Student: A phenylalanine sits exposed on one of this target's helices, beside an open strand edge. The target is a sensor histidine kinase from Bacillota, possibly just one domain of it.

Target: MVDELRHLSKYDSERTKLELANIRLDELLESIIYNYQVQAFEKNIEIHSQIEPVIALVDEKKFSQVLINLLSNAIKYTNVGGVITVMCHSDEQHIYIKVVDNGIGIPEVDLKHIFERFYRVDKSRSKETGGIGVGLTIAKSIVEAHGGLLSVKSEVGIGSEFMIQLKII

Starting minibinder: MSRYERLRREVVEAFLRRAREKGYRLESEEVRRRFVELRLRREDGVRTLQVYVPSRWASLRARR

This is the structural model for those sequences.
């Protein structure tokens, strides 16, 4: 939480700097999934992937934080027995990373606010320092600093899709 | 057995230990490119799970 608040403060002051390098996104995604797969299993959540070999020019540390925030959020909102699919592919102009779940979905009233600072969909997670919802705000800020787009599609009873779109440079 | 294969076995065994704590029994195991695919059985049915083992470990650890 303290580190997340510090990052957010620096973004608000418009002093954020990126340390860009050519990064194997497929390997990065594998590492992120590896770190969360036991958590998902504890909820009887299956993680599946459709990850193509893709290299992107990103700040690996900050972009890891984006991916962590999306995957941990998907685990939080996917019900017991659900499925999360992590996708990575590219076309001629863009790289796409998707985190898709078939969970409860996000109510429309909450969709408007999920990228706002300190917004919380589930109050019970406030007991932990990292559980206040700041992560989606930080994730959006980092993606936008890379010139990309972070978007969400969601419907209650169907699930959610978070998508990162990066330009191929 | 290579060092990477040993590490992969360790990851899978740690995961299987947790699965057994939840009442699952291993039915089958298949090594795939990015993960090990496990078929787990419990009273309420069968689940197919993908257990990830970072591929970076293959290239870096095979020589140690």

How does the binder meet that ring?

Tutor: The ring is Phe41. The binder's first helix covers it and reaches the target's Tyr34, while the binder's third strand runs along the target's strand around His48. All structures here are computed, and each binding change is a model's prediction for that variant, not a measurement.

Student: Taking the starting binder as the baseline, what does Arg56Gly do?

Tutor: It is expected to reduce affinity. Arg56, in the binder's second helix, forms salt bridges with the target's Glu27 and Glu60. Glycine removes the charge and tends to loosen helices, and either could matter. The mutant has no reliable docked structure.

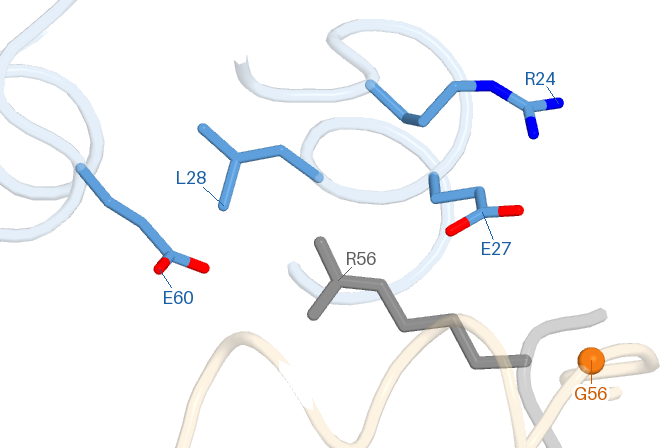
Arg56Gly near the target's Glu27 and Glu60, with the old side chain gray, the new residue orange and target residues blue. In every panel, a dashed line is a polar contact in that particular model; some don't hold up in repeat predictions, and the text doesn't count them.

Student: And Leu40Gln with Arg56Met?

Tutor: That is a large predicted loss, with uncertain docking. Leu40, in the binder's second strand, only grazes the target's Phe41, so glutamine might instead disturb the binder's own packing. Methionine is long but cannot form Arg56's salt bridges. Their shares of the loss are unknown.

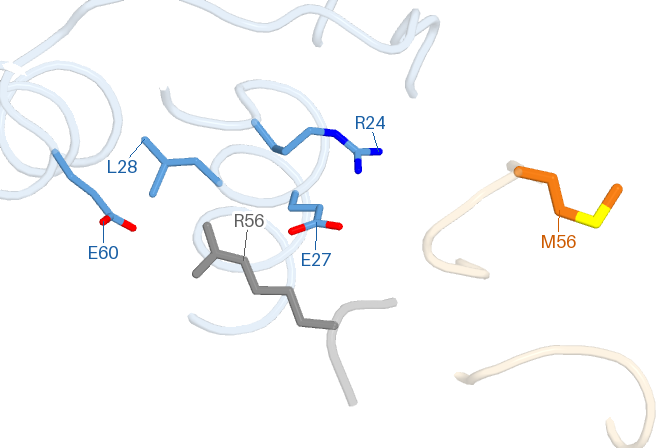
Arg56Met overlaid on the baseline pose, near the target's Glu27 and Glu60.

Student: What about Tyr24Val with Pro54Ile?

Tutor: Computed binding goes down sharply. These binder loop residues each rest on a target ring, Tyr24 on Phe41 and Pro54 on Tyr34. Valine has less reach and isoleucine lacks proline's rigidity, but without a dependable pose, both explanations are tentative.

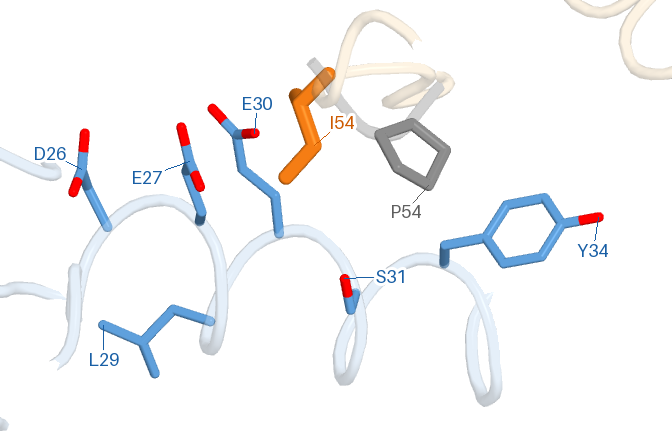
Pro54Ile overlaid on the baseline pose, near the target's Glu30, Ser31 and Tyr34.

Student: Pro54Leu by itself?

Tutor: It gives a predicted loss. Leucine still meets the target's Tyr34 and adds Ser31, but the binder's neighboring Ser55 loses its hydrogen bonds to the target's Glu30. Proline may help by shaping the entry to the second helix.

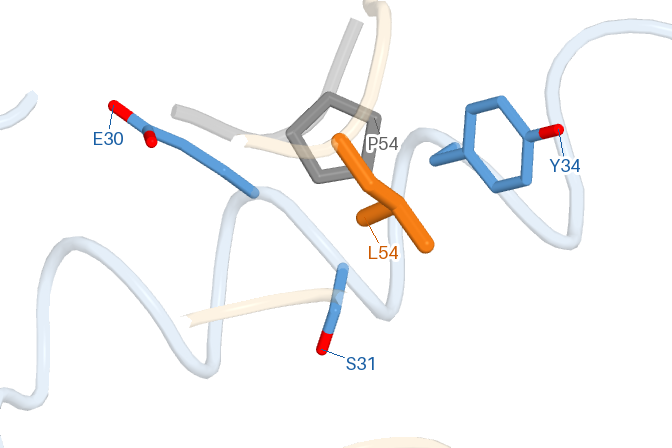
Pro54Leu beside the target's Glu30, Ser31 and Tyr34.

Student: How does Tyr24Thr with Gln50Tyr fare?

Tutor: Affinity is expected to fall, and the placement becomes uncertain. Threonine removes the binder ring lying against the target's Phe41, while tyrosine adds bulk where the binder's third strand meets the target's His48. Either could be responsible.

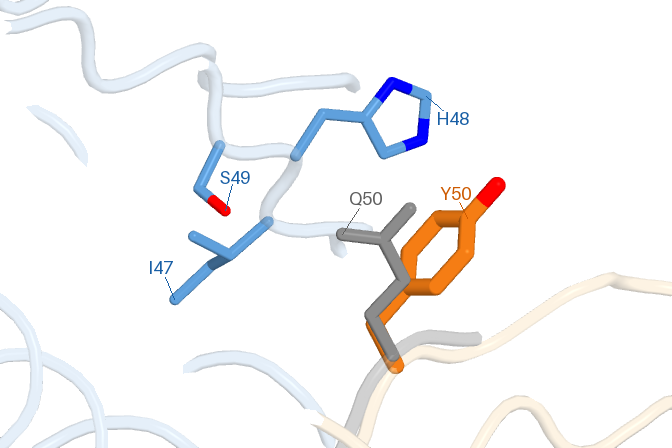
Gln50Tyr beside the target's Ile47, His48 and Ser49.

Student: Arg34Lys keeps the charge. What happens?

Tutor: Computed binding goes down. The binder's Arg34 reaches from a loop to form salt bridges with the target's Asp26 and Glu30, whereas lysine merely touches Glu30. Arginine's broad, branched tip probably spans these acids better.

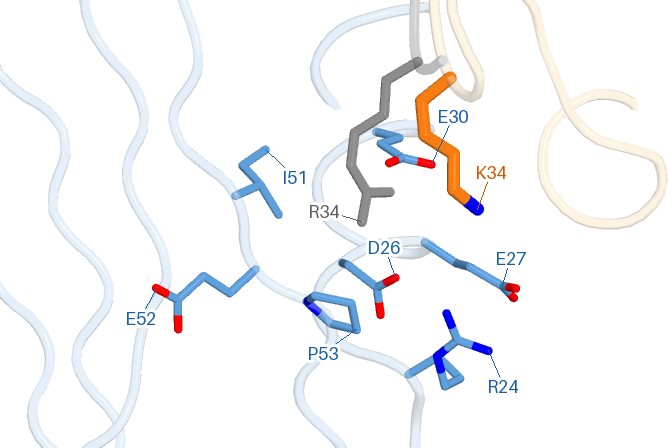
Arg34Lys near the target's Asp26 and Glu30.

Student: Val11Asn?

Tutor: The prediction is weaker binding, with no settled pose. Val11, in the binder's first helix, lies against the target's Tyr34. A polar amide is presumably a poorer partner for that ring than a nonpolar side chain.

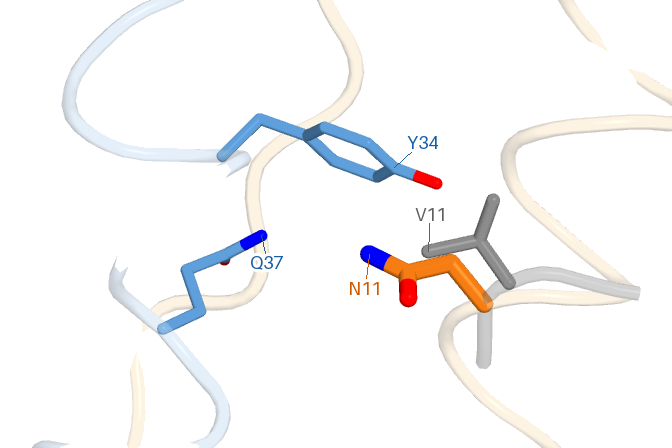
Val11Asn near the target's Tyr34 and Gln37.

Student: What does Arg56Phe give?

Tutor: A predicted loss. Phenylalanine finds no lasting target contact, and the binder's Ser55 and Trp57 let go of the target's Glu30 and Tyr34. The binder's Arg61 takes over the salt bridges to Glu27 and Glu60, apparently without compensating. This acidic patch seems poorly suited to a nonpolar ring.

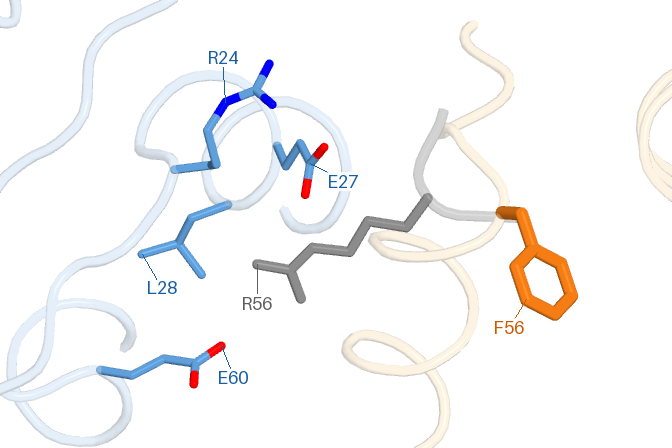
Arg56Phe near the target's Glu27 and Glu60.

Student: And Ala19Arg?

Tutor: It is expected to reduce affinity. Ala19 lets the binder's first helix sit close against the target's Phe41. Arginine may be too large there, though the mutant's docking is too uncertain to show a clash.

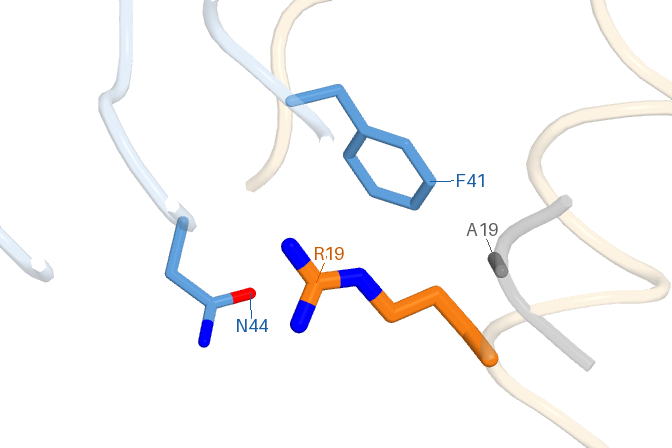
Ala19Arg near the target's Phe41 and Asn44.

Student: How about Arg18Glu with Lys22Glu?

Tutor: Computed binding drops steeply, leaving no trustworthy pose. In the binder's first helix, Arg18 pairs with the target's Glu42, and Lys22 hydrogen bonds to that residue's backbone. Placing acids at both positions probably causes repulsion, though neither is tested alone.

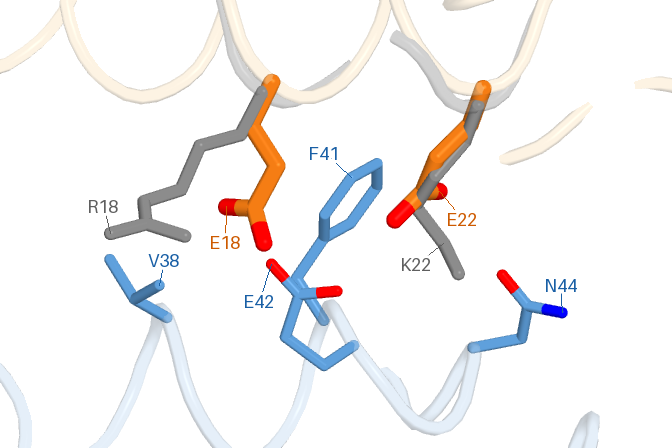
Arg18Glu and Lys22Glu overlaid on the baseline pose, near the target's Phe41 and Glu42.

Student: Tyr52His?

Tutor: This is a predicted gain and becomes the baseline. On the binder's third strand, histidine keeps tyrosine's packing with the target's Ile33 and Ser49 and its hydrogen bonds to Gln37 and the Ser49 side chain, losing the bond to Ser49's backbone. The binder's Gln50 now bonds to that backbone, and its Arg47 to the backbone of the target's Asn44. Perhaps the smaller ring lets the strand settle closer. Meanwhile, the binder's Arg56 trades the target's Glu27 for Ser31, so that salt bridge looks dispensable here.

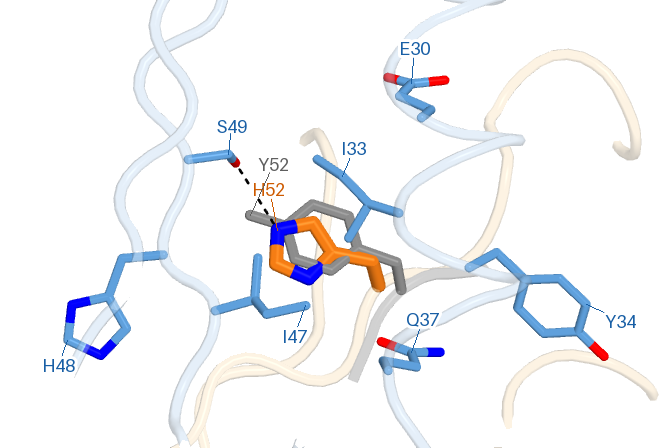
Tyr52His among the target's Ile33, Gln37 and Ser49.

Student: On that baseline, what about Arg18Leu with Arg47Lys?

Tutor: The pair is expected to enhance affinity, and both are carried forward. Leucine gives up the salt bridge to the target's Glu42 and the contact with Val38, but stays against Phe41, a natural nonpolar partner. Lysine keeps the links to the target's Glu46 and Asn44 and also reaches Gly81's backbone. Next door, the binder's Thr48 gains a backbone hydrogen bond to Glu46. The credit cannot be divided between the mutations.

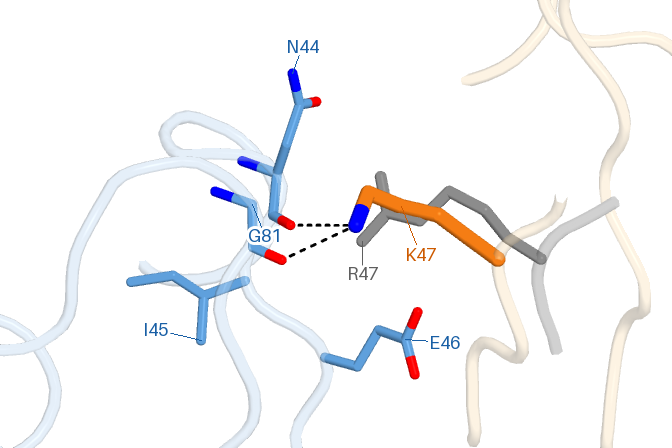
Arg47Lys near the target's Asn44, Glu46 and Gly81.

Student: Lys22Arg with Gln50Lys?

Tutor: There is a large predicted loss, with unresolved docking. The binder's Lys22 lies on the target's Phe41 and hydrogen bonds to Asn44 and the Glu42 backbone, where arginine's wider tip may fit poorly. Lysine at binder position 50 could also upset glutamine's contacts with the target's His48 and Ser49.

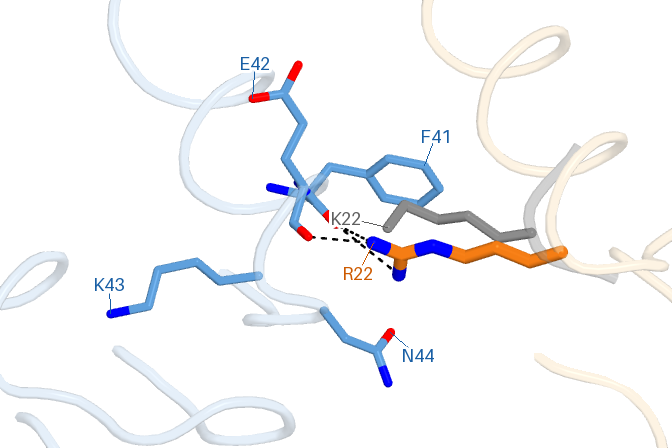
Lys22Arg near the target's Phe41, Glu42 and Asn44.

Student: What does Phe35His do?

Tutor: Computed binding goes down a long way. Both rings, on the binder's second strand, only brush the target's Ser49, so the contacts don't explain it. Phenylalanine might support the binder's own fold.

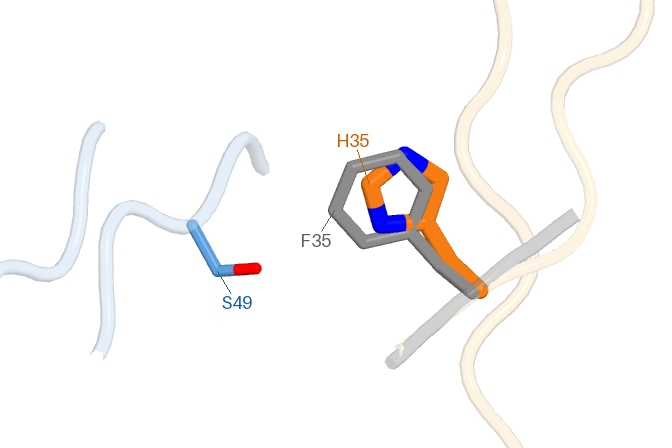
Phe35His near the target's Ser49.

Student: And Ser55Arg?

Tutor: Predicted binding is essentially unchanged, so the baseline stays. Serine's hydrogen bonds to the target's Glu30 disappear and arginine finds no stable partner, while the binder's Pro54 now touches Glu30. Those bonds seem unnecessary here, which suggests their loss alone does not explain the Pro54Leu result.

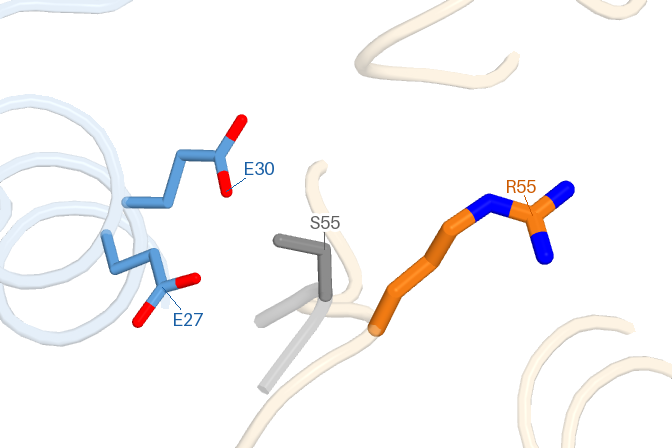
Ser55Arg near the target's Glu27 and Glu30.

Student: How does Ser59Arg fare?

Tutor: It is expected to enhance affinity and joins the baseline. Serine, in the binder's second helix, has no persistent target contact, but arginine reaches Glu27 for a salt bridge. That apparently outweighs approaching the target's positive Arg24 and losing the bridge from the binder's Arg56 to Glu60.

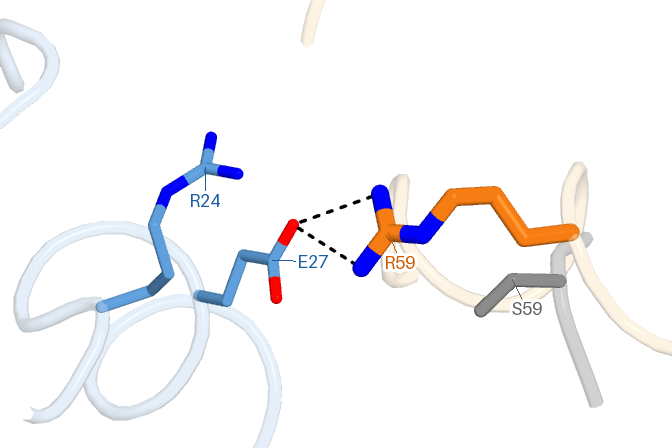
Ser59Arg near the target's Arg24 and Glu27.

Student: What about Gln50Glu with Ser55Arg?

Tutor: Computed binding goes down. Glutamate adds contact with the target's Ser49, but the binder's His52 loses its hold on that same residue. Arg55 gives up serine's hydrogen bonds and only skims the target's Glu30. Since Ser55Arg is neutral on the previous baseline, glutamate is the likelier cause, though the mutations may interact.

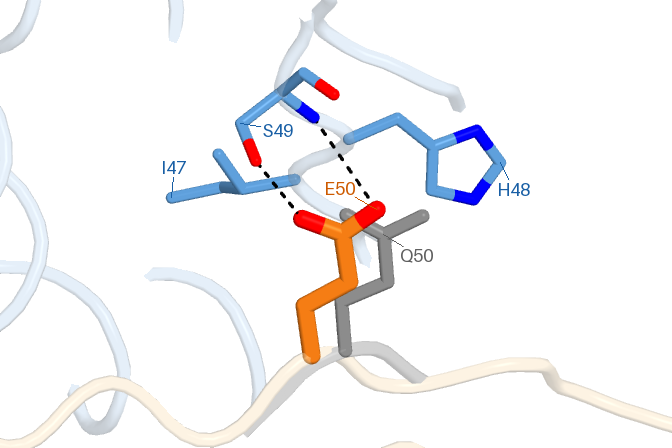
Gln50Glu beside the target's His48 and Ser49.

Student: Ser2Thr?

Tutor: Computed binding holds about level, and the mutation is not kept. Neither residue engages the target from this spot near the binder's N-terminus.

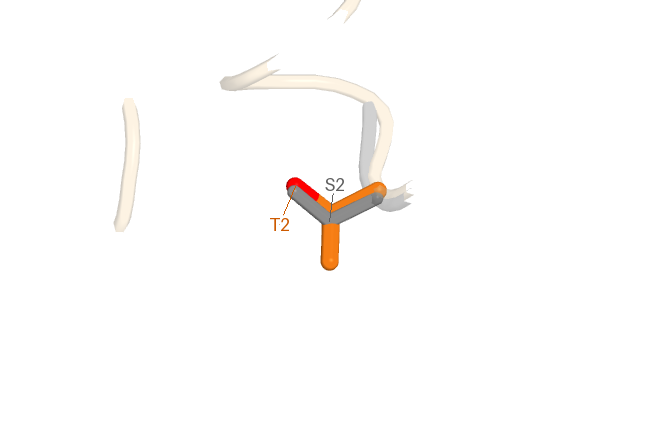
Ser2Thr, with no target residue close enough to draw.

Student: And Pro54Arg?

Tutor: It is expected to reduce affinity greatly. Arginine still lies on the target's Tyr34, but the binder's Arg34 loses the target's Ile51, its His52 stops packing against Ser49, and its Ser55 loses a backbone hydrogen bond to Glu30. As with leucine, touching Tyr34 seems insufficient without proline's backbone constraint.

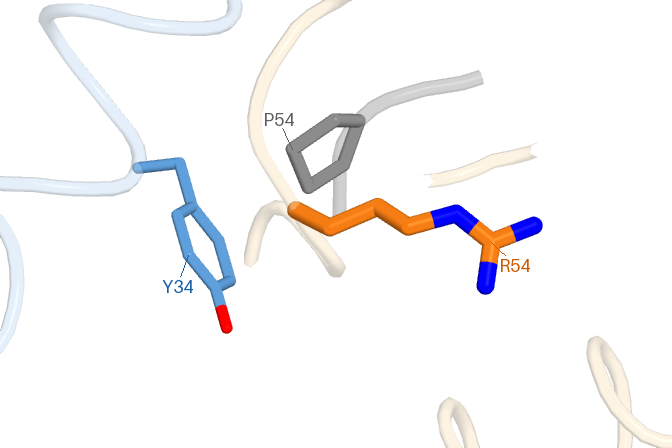
Pro54Arg beside the target's Tyr34, with the baseline binder overlaid on the new pose.

Student: Which design comes out best overall?

Tutor: The one carrying Arg18Leu, Arg47Lys, Tyr52His and Ser59Arg. Its interface is confidently modelled, and its predicted binding is far better than the starting binder's.

Final binder: MSRYERLRREVVEAFLRLAREKGYRLESEEVRRRFVELRLRREDGVKTLQVHVPSRWARLRARR

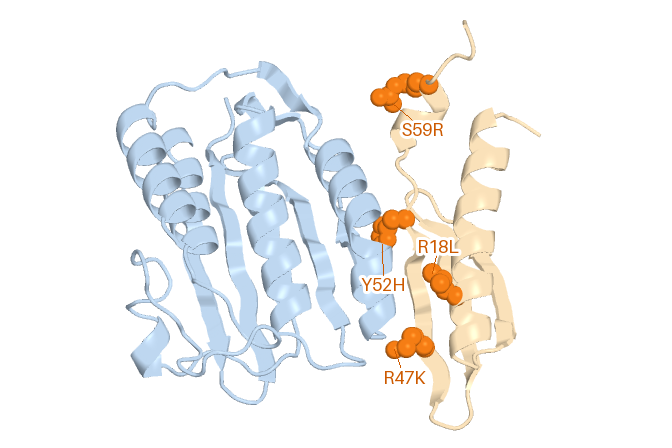
The final complex, with the target pale blue, the binder pale orange and the side chains that differ from the start as orange spheres.

Student: So what does this target want from a binder?

Tutor: The predictions favor nonpolar cover for its exposed rings. The binder's Phe15, Leu18, small Ala19 and Leu49 surround Phe41, while Val11, rigid Pro54 and Trp57 meet Tyr34. Along the target's strand edge, they favor a compact polar ring at binder position 52, a neutral glutamine at 50 and backbone hydrogen bonds. Positive side chains suit the acidic borders: the binder's Arg34 for Asp26 and Glu30, Arg59 for Glu27, and Lys47 for Glu46, with Lys22 bonding near Glu42 and Arg56 retained.

The predictions disfavor acids facing the target's Glu42, a long charged side chain at binder position 19, a polar one at 11, lysine at 34 and the tested replacements for Pro54 and Arg56. They also favor keeping the binder's Phe35, despite its slight contact, and possibly Tyr24, which is only ever changed alongside another residue.